Client: Which surface of the target does this nanobody cover? The target is a cupin domain-containing protein from Halomicrobium.

Target sequence: MSEPLVRSASEIEYETVDAAEGLEKGVLLNEDHGAPNVAIRRFTLAAGGEVPRHTNEIEHEQHVLAGEYTVGIEGEEYEVEAGDSIHVPAGATHWYENDGDERAAFLCAVPTGDDSIELVDDE

Starting nanobody: EVQLVESGGGVVQPGGSLRLSCVASRIRFGNYWMAWYRQTPGNQRDWLATIISRDTGKYADSVKGRFTVSRDNAKNTVYLQMNSLRPEDTALYYCRDEWDSYWGQGTLVTVSS

Predicted structure:
Amino acid sequence: MSEPLVRSASEIEYETVDAAEGLEKGVLLNEDHGAPNVAIRRFTLAAGGEVPRHTNEIEHEQHVLAGEYTVGIEGEEYEVEAGDSIHVPAGATHWYENDGDERAAFLCAVPTGDDSIELVDDE
Amino acid sequence: EVQLVESGGGVVQPGGSLRLSCVASRIRFGNYWMAWYRQTPGNQRDWLATIISRDTGKYADSVKGRFTVSRDNAKNTVYLQMNSLRPEDTALYYCRDEWDSYWGQGTLVTVSS
């Protein structure tokens, strides 16, 4: 059983995600912090910022902390705002765009890709 | 913990090509954004390219058309194919996991006669 941990907000280092426009990322909790099965990240998306269309092989569960923006998922667009929750299915093409004049922020929780995922052998 | 190990650096003549590799441990799926950066002494690391999907990359203007990023998820490996190399491409090249902010140790590329 891993040790309990509380990380203060001031411990989080935010870094620019250079393949996107106006996106910064902070790693809140992951395996380095004793969380072997789930990673949580906080993103900020500047006014006018955007994240290009991309896919992930795992699902993302997101919660909007501040501001508003557009999320595209598999050809549909959703306007989201603080308090909203978003399920991005595994394999879905998605993108984000903040056409507003204020910074937005959201949490993203994902399963980690470690060896502990149980696959049923056909053997 | 995640470890990123770059390889494939070396000495090459101007106009030549190199392919860099980055092997990531403990990353089971290839859905993480993986990026390449480079650094010359006394300067900060410069972003070059990020693979953002299985076969889609984003590139800095300085390397568009010359560098190509790709990945082999079965080998948990990301590649940087560098063509038409110039002396100003001489640098220490780093692989990075963009989502969890891990860096590799770097591999040196020297472009000279």

Consultant: It covers strands and loops where the target's V17, A19, F43 and P52 offer nonpolar surface among charged residues such as E15, K25 and R41. Numbering is sequential along each chain, with no antibody scheme. All structures and binding effects here are computed, and none is measured.

Client: Is Y to K at position 32, with D to L at position 100, an improvement or a regression?

Consultant: A predicted regression, with no reliable pose. Binder Y32 in CDR1 only grazes target R41, but D100 in CDR3 forms a salt bridge with it. Removing that partner while adding positive charge nearby may be the cost.

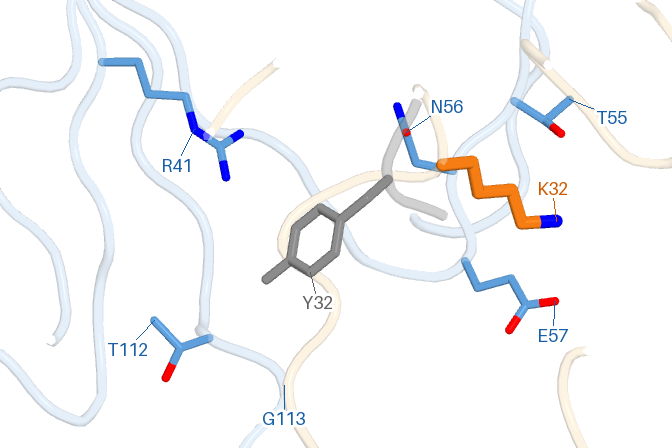
Y to K at position 32, overlaid on the baseline pose near target R41, with the old side chain gray, the new orange and target residues blue. The close-ups each come from a single predicted structure, whose polar contacts are dashed; the text counts only contacts that most of the models share.

Client: Would N to S at position 31, with S to D at position 101, be preferred over the baseline?

Consultant: Yes, it is predicted to bind better and becomes the baseline. The smaller S31 keeps target I58 but leaves E57. In CDR3, D101 trades hydrogen bonds to target E15 and K25 for a salt bridge with K25. Binder R28 also gains contacts, so the credit is hard to assign.

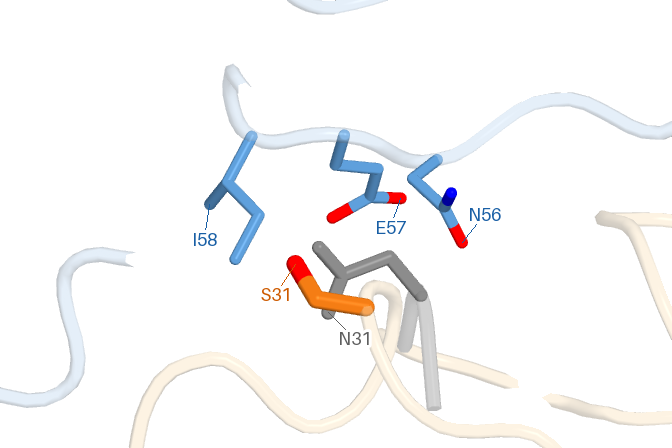
N to S at position 31, beside target E57 and I58.

Client: Would it bind better or worse after S to D at position 53?

Consultant: Better, by prediction, so this swap stays. The contacts don't explain why: in CDR2, serine hydrogen-bonds to the backbone of target T55, whereas aspartate only brushes H54 and T55.

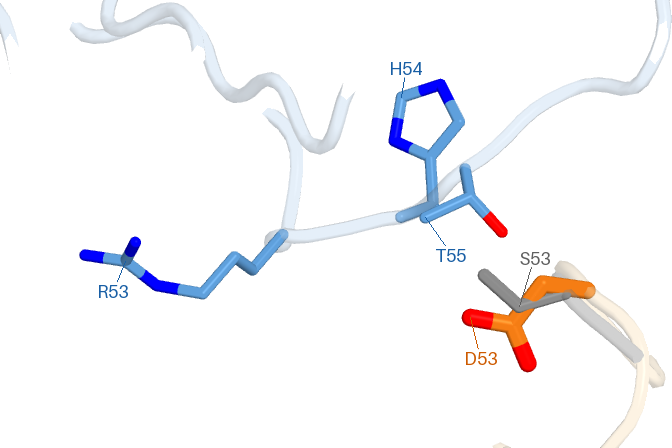
S to D at position 53, beside target H54 and T55.

Client: How does affinity change with Y to S at position 32, I to L at position 52 and D to S at position 101?

Consultant: Predicted affinity rises, and all three join the baseline. S32 gives up marginal contacts, L52 rests on target P52 and H54 as isoleucine does, and S101 recovers its hydrogen bonds to target E15 and K25. Binder D53 now bonds to the target's T55 backbone. No single swap can claim the gain.

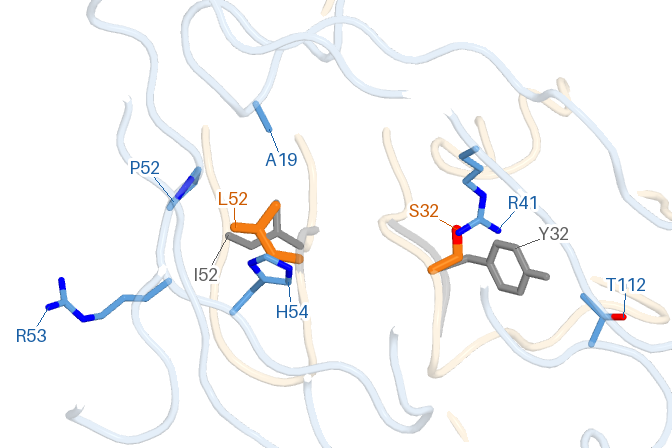
I to L at position 52 and Y to S at position 32, near target P52, H54 and R41.

Client: Would you expect R to G at position 54 to help?

Consultant: No, it should hinder binding greatly. Neither residue steadily touches the target, but binder L52 loses target H54, and hydrogen bonds to target E57 and N30 disappear. Glycine may loosen CDR2, or arginine's charge may suit the acidic surroundings.

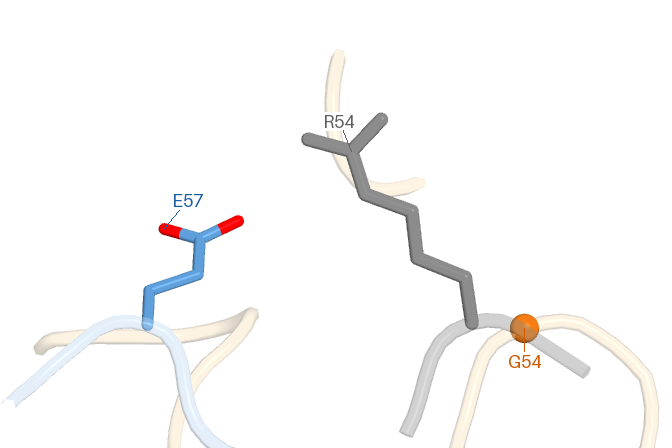
R to G at position 54, near target E57.

Client: Improvement or regression: S to N at position 31, D to S at position 53 and D to T at position 55?

Consultant: A large predicted regression, leaving the placement uncertain. In the baseline, S31 meets target I58, D53 holds target H54 and T55, and D55 has no lasting contact. Losing the D53 interactions is a plausible cause.

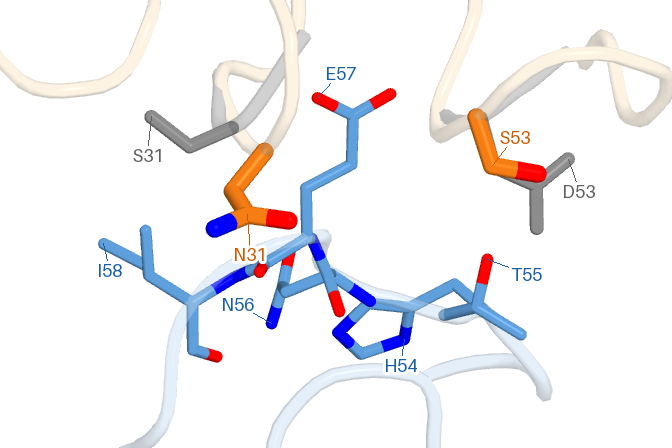
S to N at position 31 and D to S at position 53, overlaid on the baseline pose near target H54, T55 and I58.

Client: Would L to F at position 52 be preferred?

Consultant: No, the baseline is predicted to bind far better. Phenylalanine keeps target P52 and H54 and adds A19, but binder D53 loses its backbone bond and binder K58 leaves target P52. The ring probably crowds its neighbors.

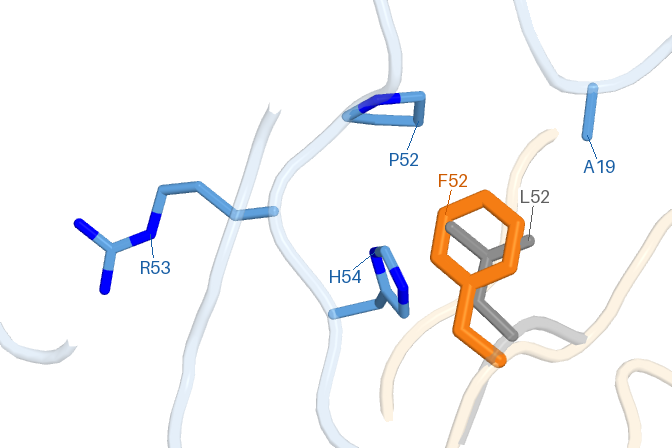
L to F at position 52, beside target A19, P52 and H54.

Client: Better or worse after S to R at position 31, L to Q at position 52 and R to S at position 54?

Consultant: Much worse, the predictions say, with no dependable pose. Polar glutamine may suit target P52 less than leucine does, though a bulky residue by target I58 or the missing binder R54 could also matter.

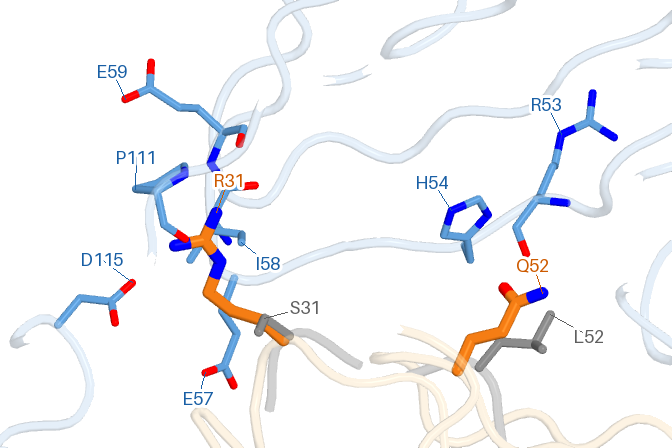
L to Q at position 52 and S to R at position 31, overlaid on the baseline pose near target H54 and I58.

Client: Describe the effect of D to E at position 53 with E to D at position 98.

Consultant: Predicted affinity falls sharply, and the pose is unresolved. Both charges survive, which points to side-chain length: D53 fits against target H54 and T55, while E98 in CDR3 lies on target V17 and bonds to K25 through its own backbone.

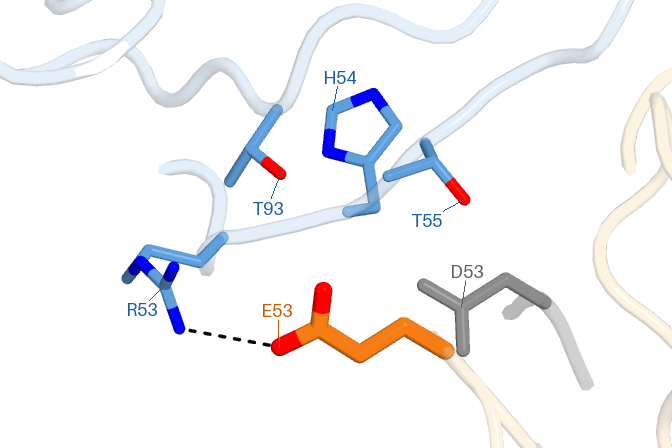
D to E at position 53, near target H54 and T55.

Client: Should G to S at position 30 help?

Consultant: No, predicted binding seems unaffected, so glycine stays. It hardly reaches target E57, whereas serine hydrogen-bonds to E57 and D115. Binder N73 loses its own E57 bond, perhaps offsetting the gain.

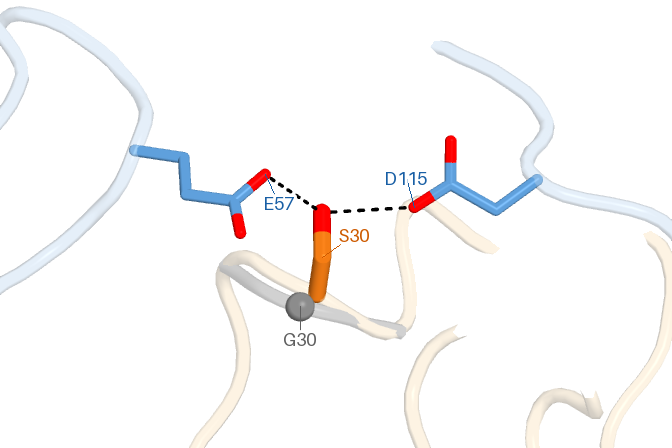
G to S at position 30, beside target E57 and D115.

Client: Is S to R at position 31, with Y to H at position 102, an improvement or a regression?

Consultant: A regression, as modelled. Histidine preserves tyrosine's packing and hydrogen bond with target D32 in CDR3. Arginine abandons target I58 and just skims D115, making it the likelier cause, though neither swap is isolated.

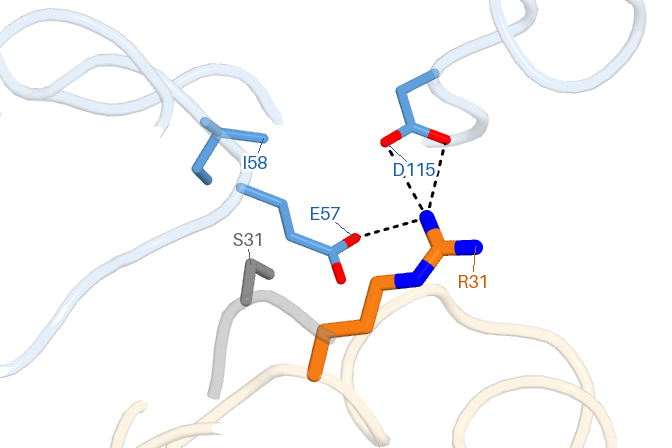
S to R at position 31, near target I58 and D115.

Client: Would D to S at position 53 be preferred on its own?

Consultant: No, the baseline has much stronger predicted binding. Serine loses target H54 and the T55 backbone bond. New backbone bonds form elsewhere, but binder K58, E98 and W99 each lose a contact. Both directions of this swap thus favor aspartate, possibly because it helps seat CDR2.

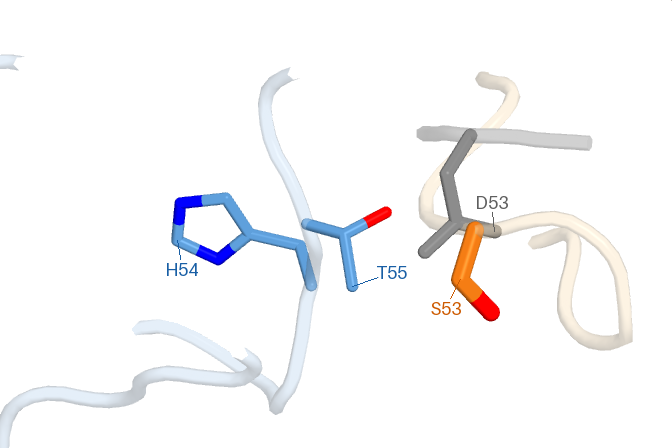
D to S at position 53, beside target H54 and T55.

Client: Better or worse after R to E at position 96?

Consultant: Worse, by prediction. This CDR3 arginine forms a salt bridge with target E15, despite lying near the positive K25. Glutamate puts two negative charges together instead, which likely explains the loss.

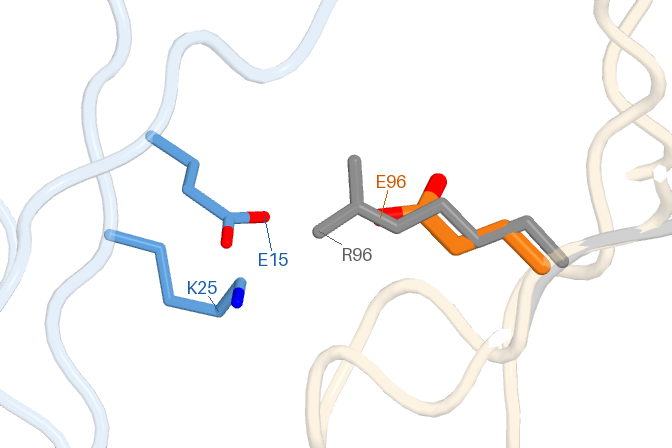
R to E at position 96, near target E15 and K25.

Client: What happens with G to S at position 30 and W to F at position 33?

Consultant: Predicted affinity drops steeply, with no trustworthy pose. Serine alone is neutral, which implicates the phenylalanine. W33 in CDR1 spans target V17, A19, V51, P52 and H54, and a smaller ring probably cannot cover them all.

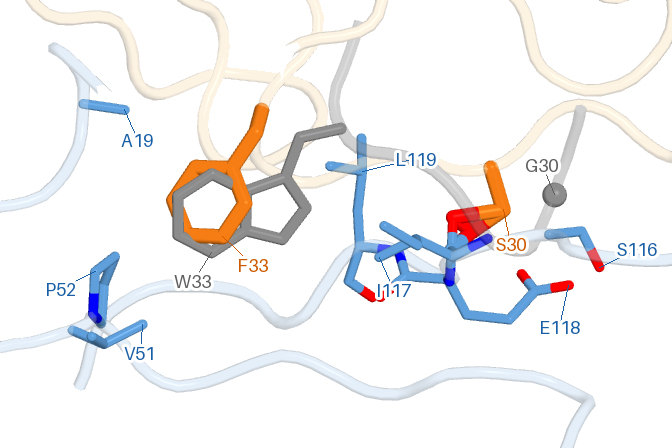
W to F at position 33 and G to S at position 30, with target A19, V51 and P52.

Client: Would you expect W to N at position 33, with R to Y at position 96, to help?

Consultant: No, it should hinder binding severely, and the mutant has no settled placement. Asparagine is small and polar for that largely nonpolar patch, and tyrosine cannot form the salt bridge to target E15.

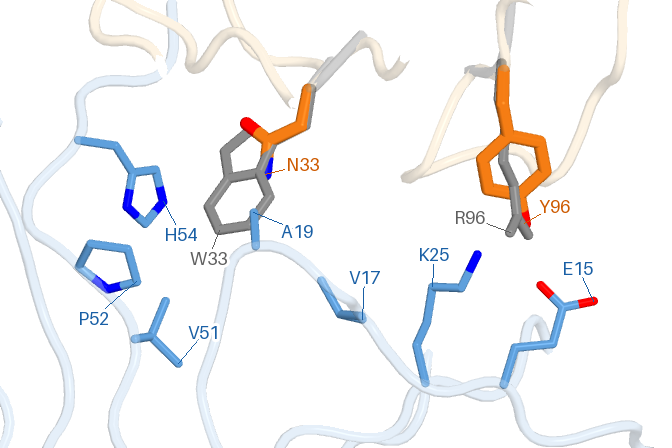
W to N at position 33 and R to Y at position 96, overlaid on the baseline pose near target E15, V17 and P52.

Client: Improvement or regression: W to L at position 33, R to W at position 54 and W to Y at position 99?

Consultant: A large predicted regression, without a credible pose. Binder R54 goes, and both tryptophans shrink, including W99 in CDR3, which lies across target V17, K25, R41 and F43. Lost packing is a reasonable guess.

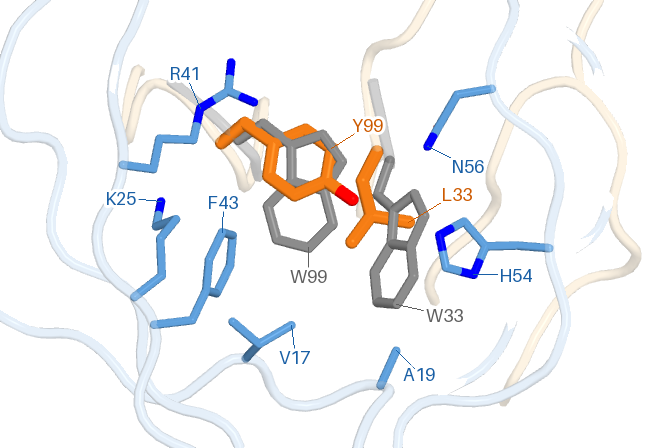
W to Y at position 99 and W to L at position 33, overlaid on the baseline pose near target V17, R41 and F43.

Client: Would W to S at position 33, R to H at position 96 and E to L at position 98 be preferred?

Consultant: No, the predictions strongly favor the baseline and cannot place this mutant reliably. Serine lacks the broad ring, histidine is a short, mostly neutral partner for target E15, and leucine alters the contact with target V17. Any could contribute.

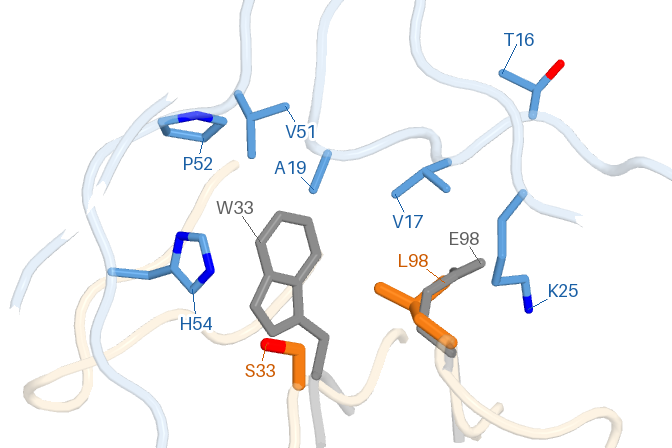
W to S at position 33 and E to L at position 98, overlaid on the baseline pose near target V17, K25 and P52.

Client: Which design is best overall?

Consultant: The one carrying S31, S32, L52 and D53. It is predicted to bind far better than the start, with a confidently modelled interface.

Final sequence: EVQLVESGGGVVQPGGSLRLSCVASRIRFGSSWMAWYRQTPGNQRDWLATILDRDTGKYADSVKGRFTVSRDNAKNTVYLQMNSLRPEDTALYYCRDEWDSYWGQGTLVTVSS

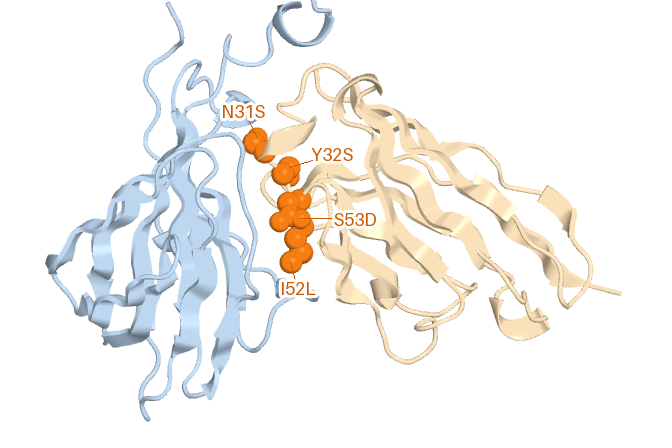
The final complex, with the target pale blue, the binder pale orange and side chains that differ from the start as orange spheres.

Client: So what does this target want from a binder?

Consultant: The predictions favor tryptophan at binder position 33 over the target's V17, A19 and P52 patch, leucine at 52 beside it, aspartate at 53 against target H54 and T55, and arginine at 96 facing target E15. Arginine at 54 is favored over glycine despite lacking steady contact.

With less direct evidence, they favor a small S31 by target I58, E98 and W99 over target V17, and D100 paired with target R41. Framework Y37 and W47 meet target D18, but no mutant tests them. The predictions argue against shrinking 33, an aromatic ring at 52, serine at 53 and negative charge at 96, and they show that extra contacts need not improve a design.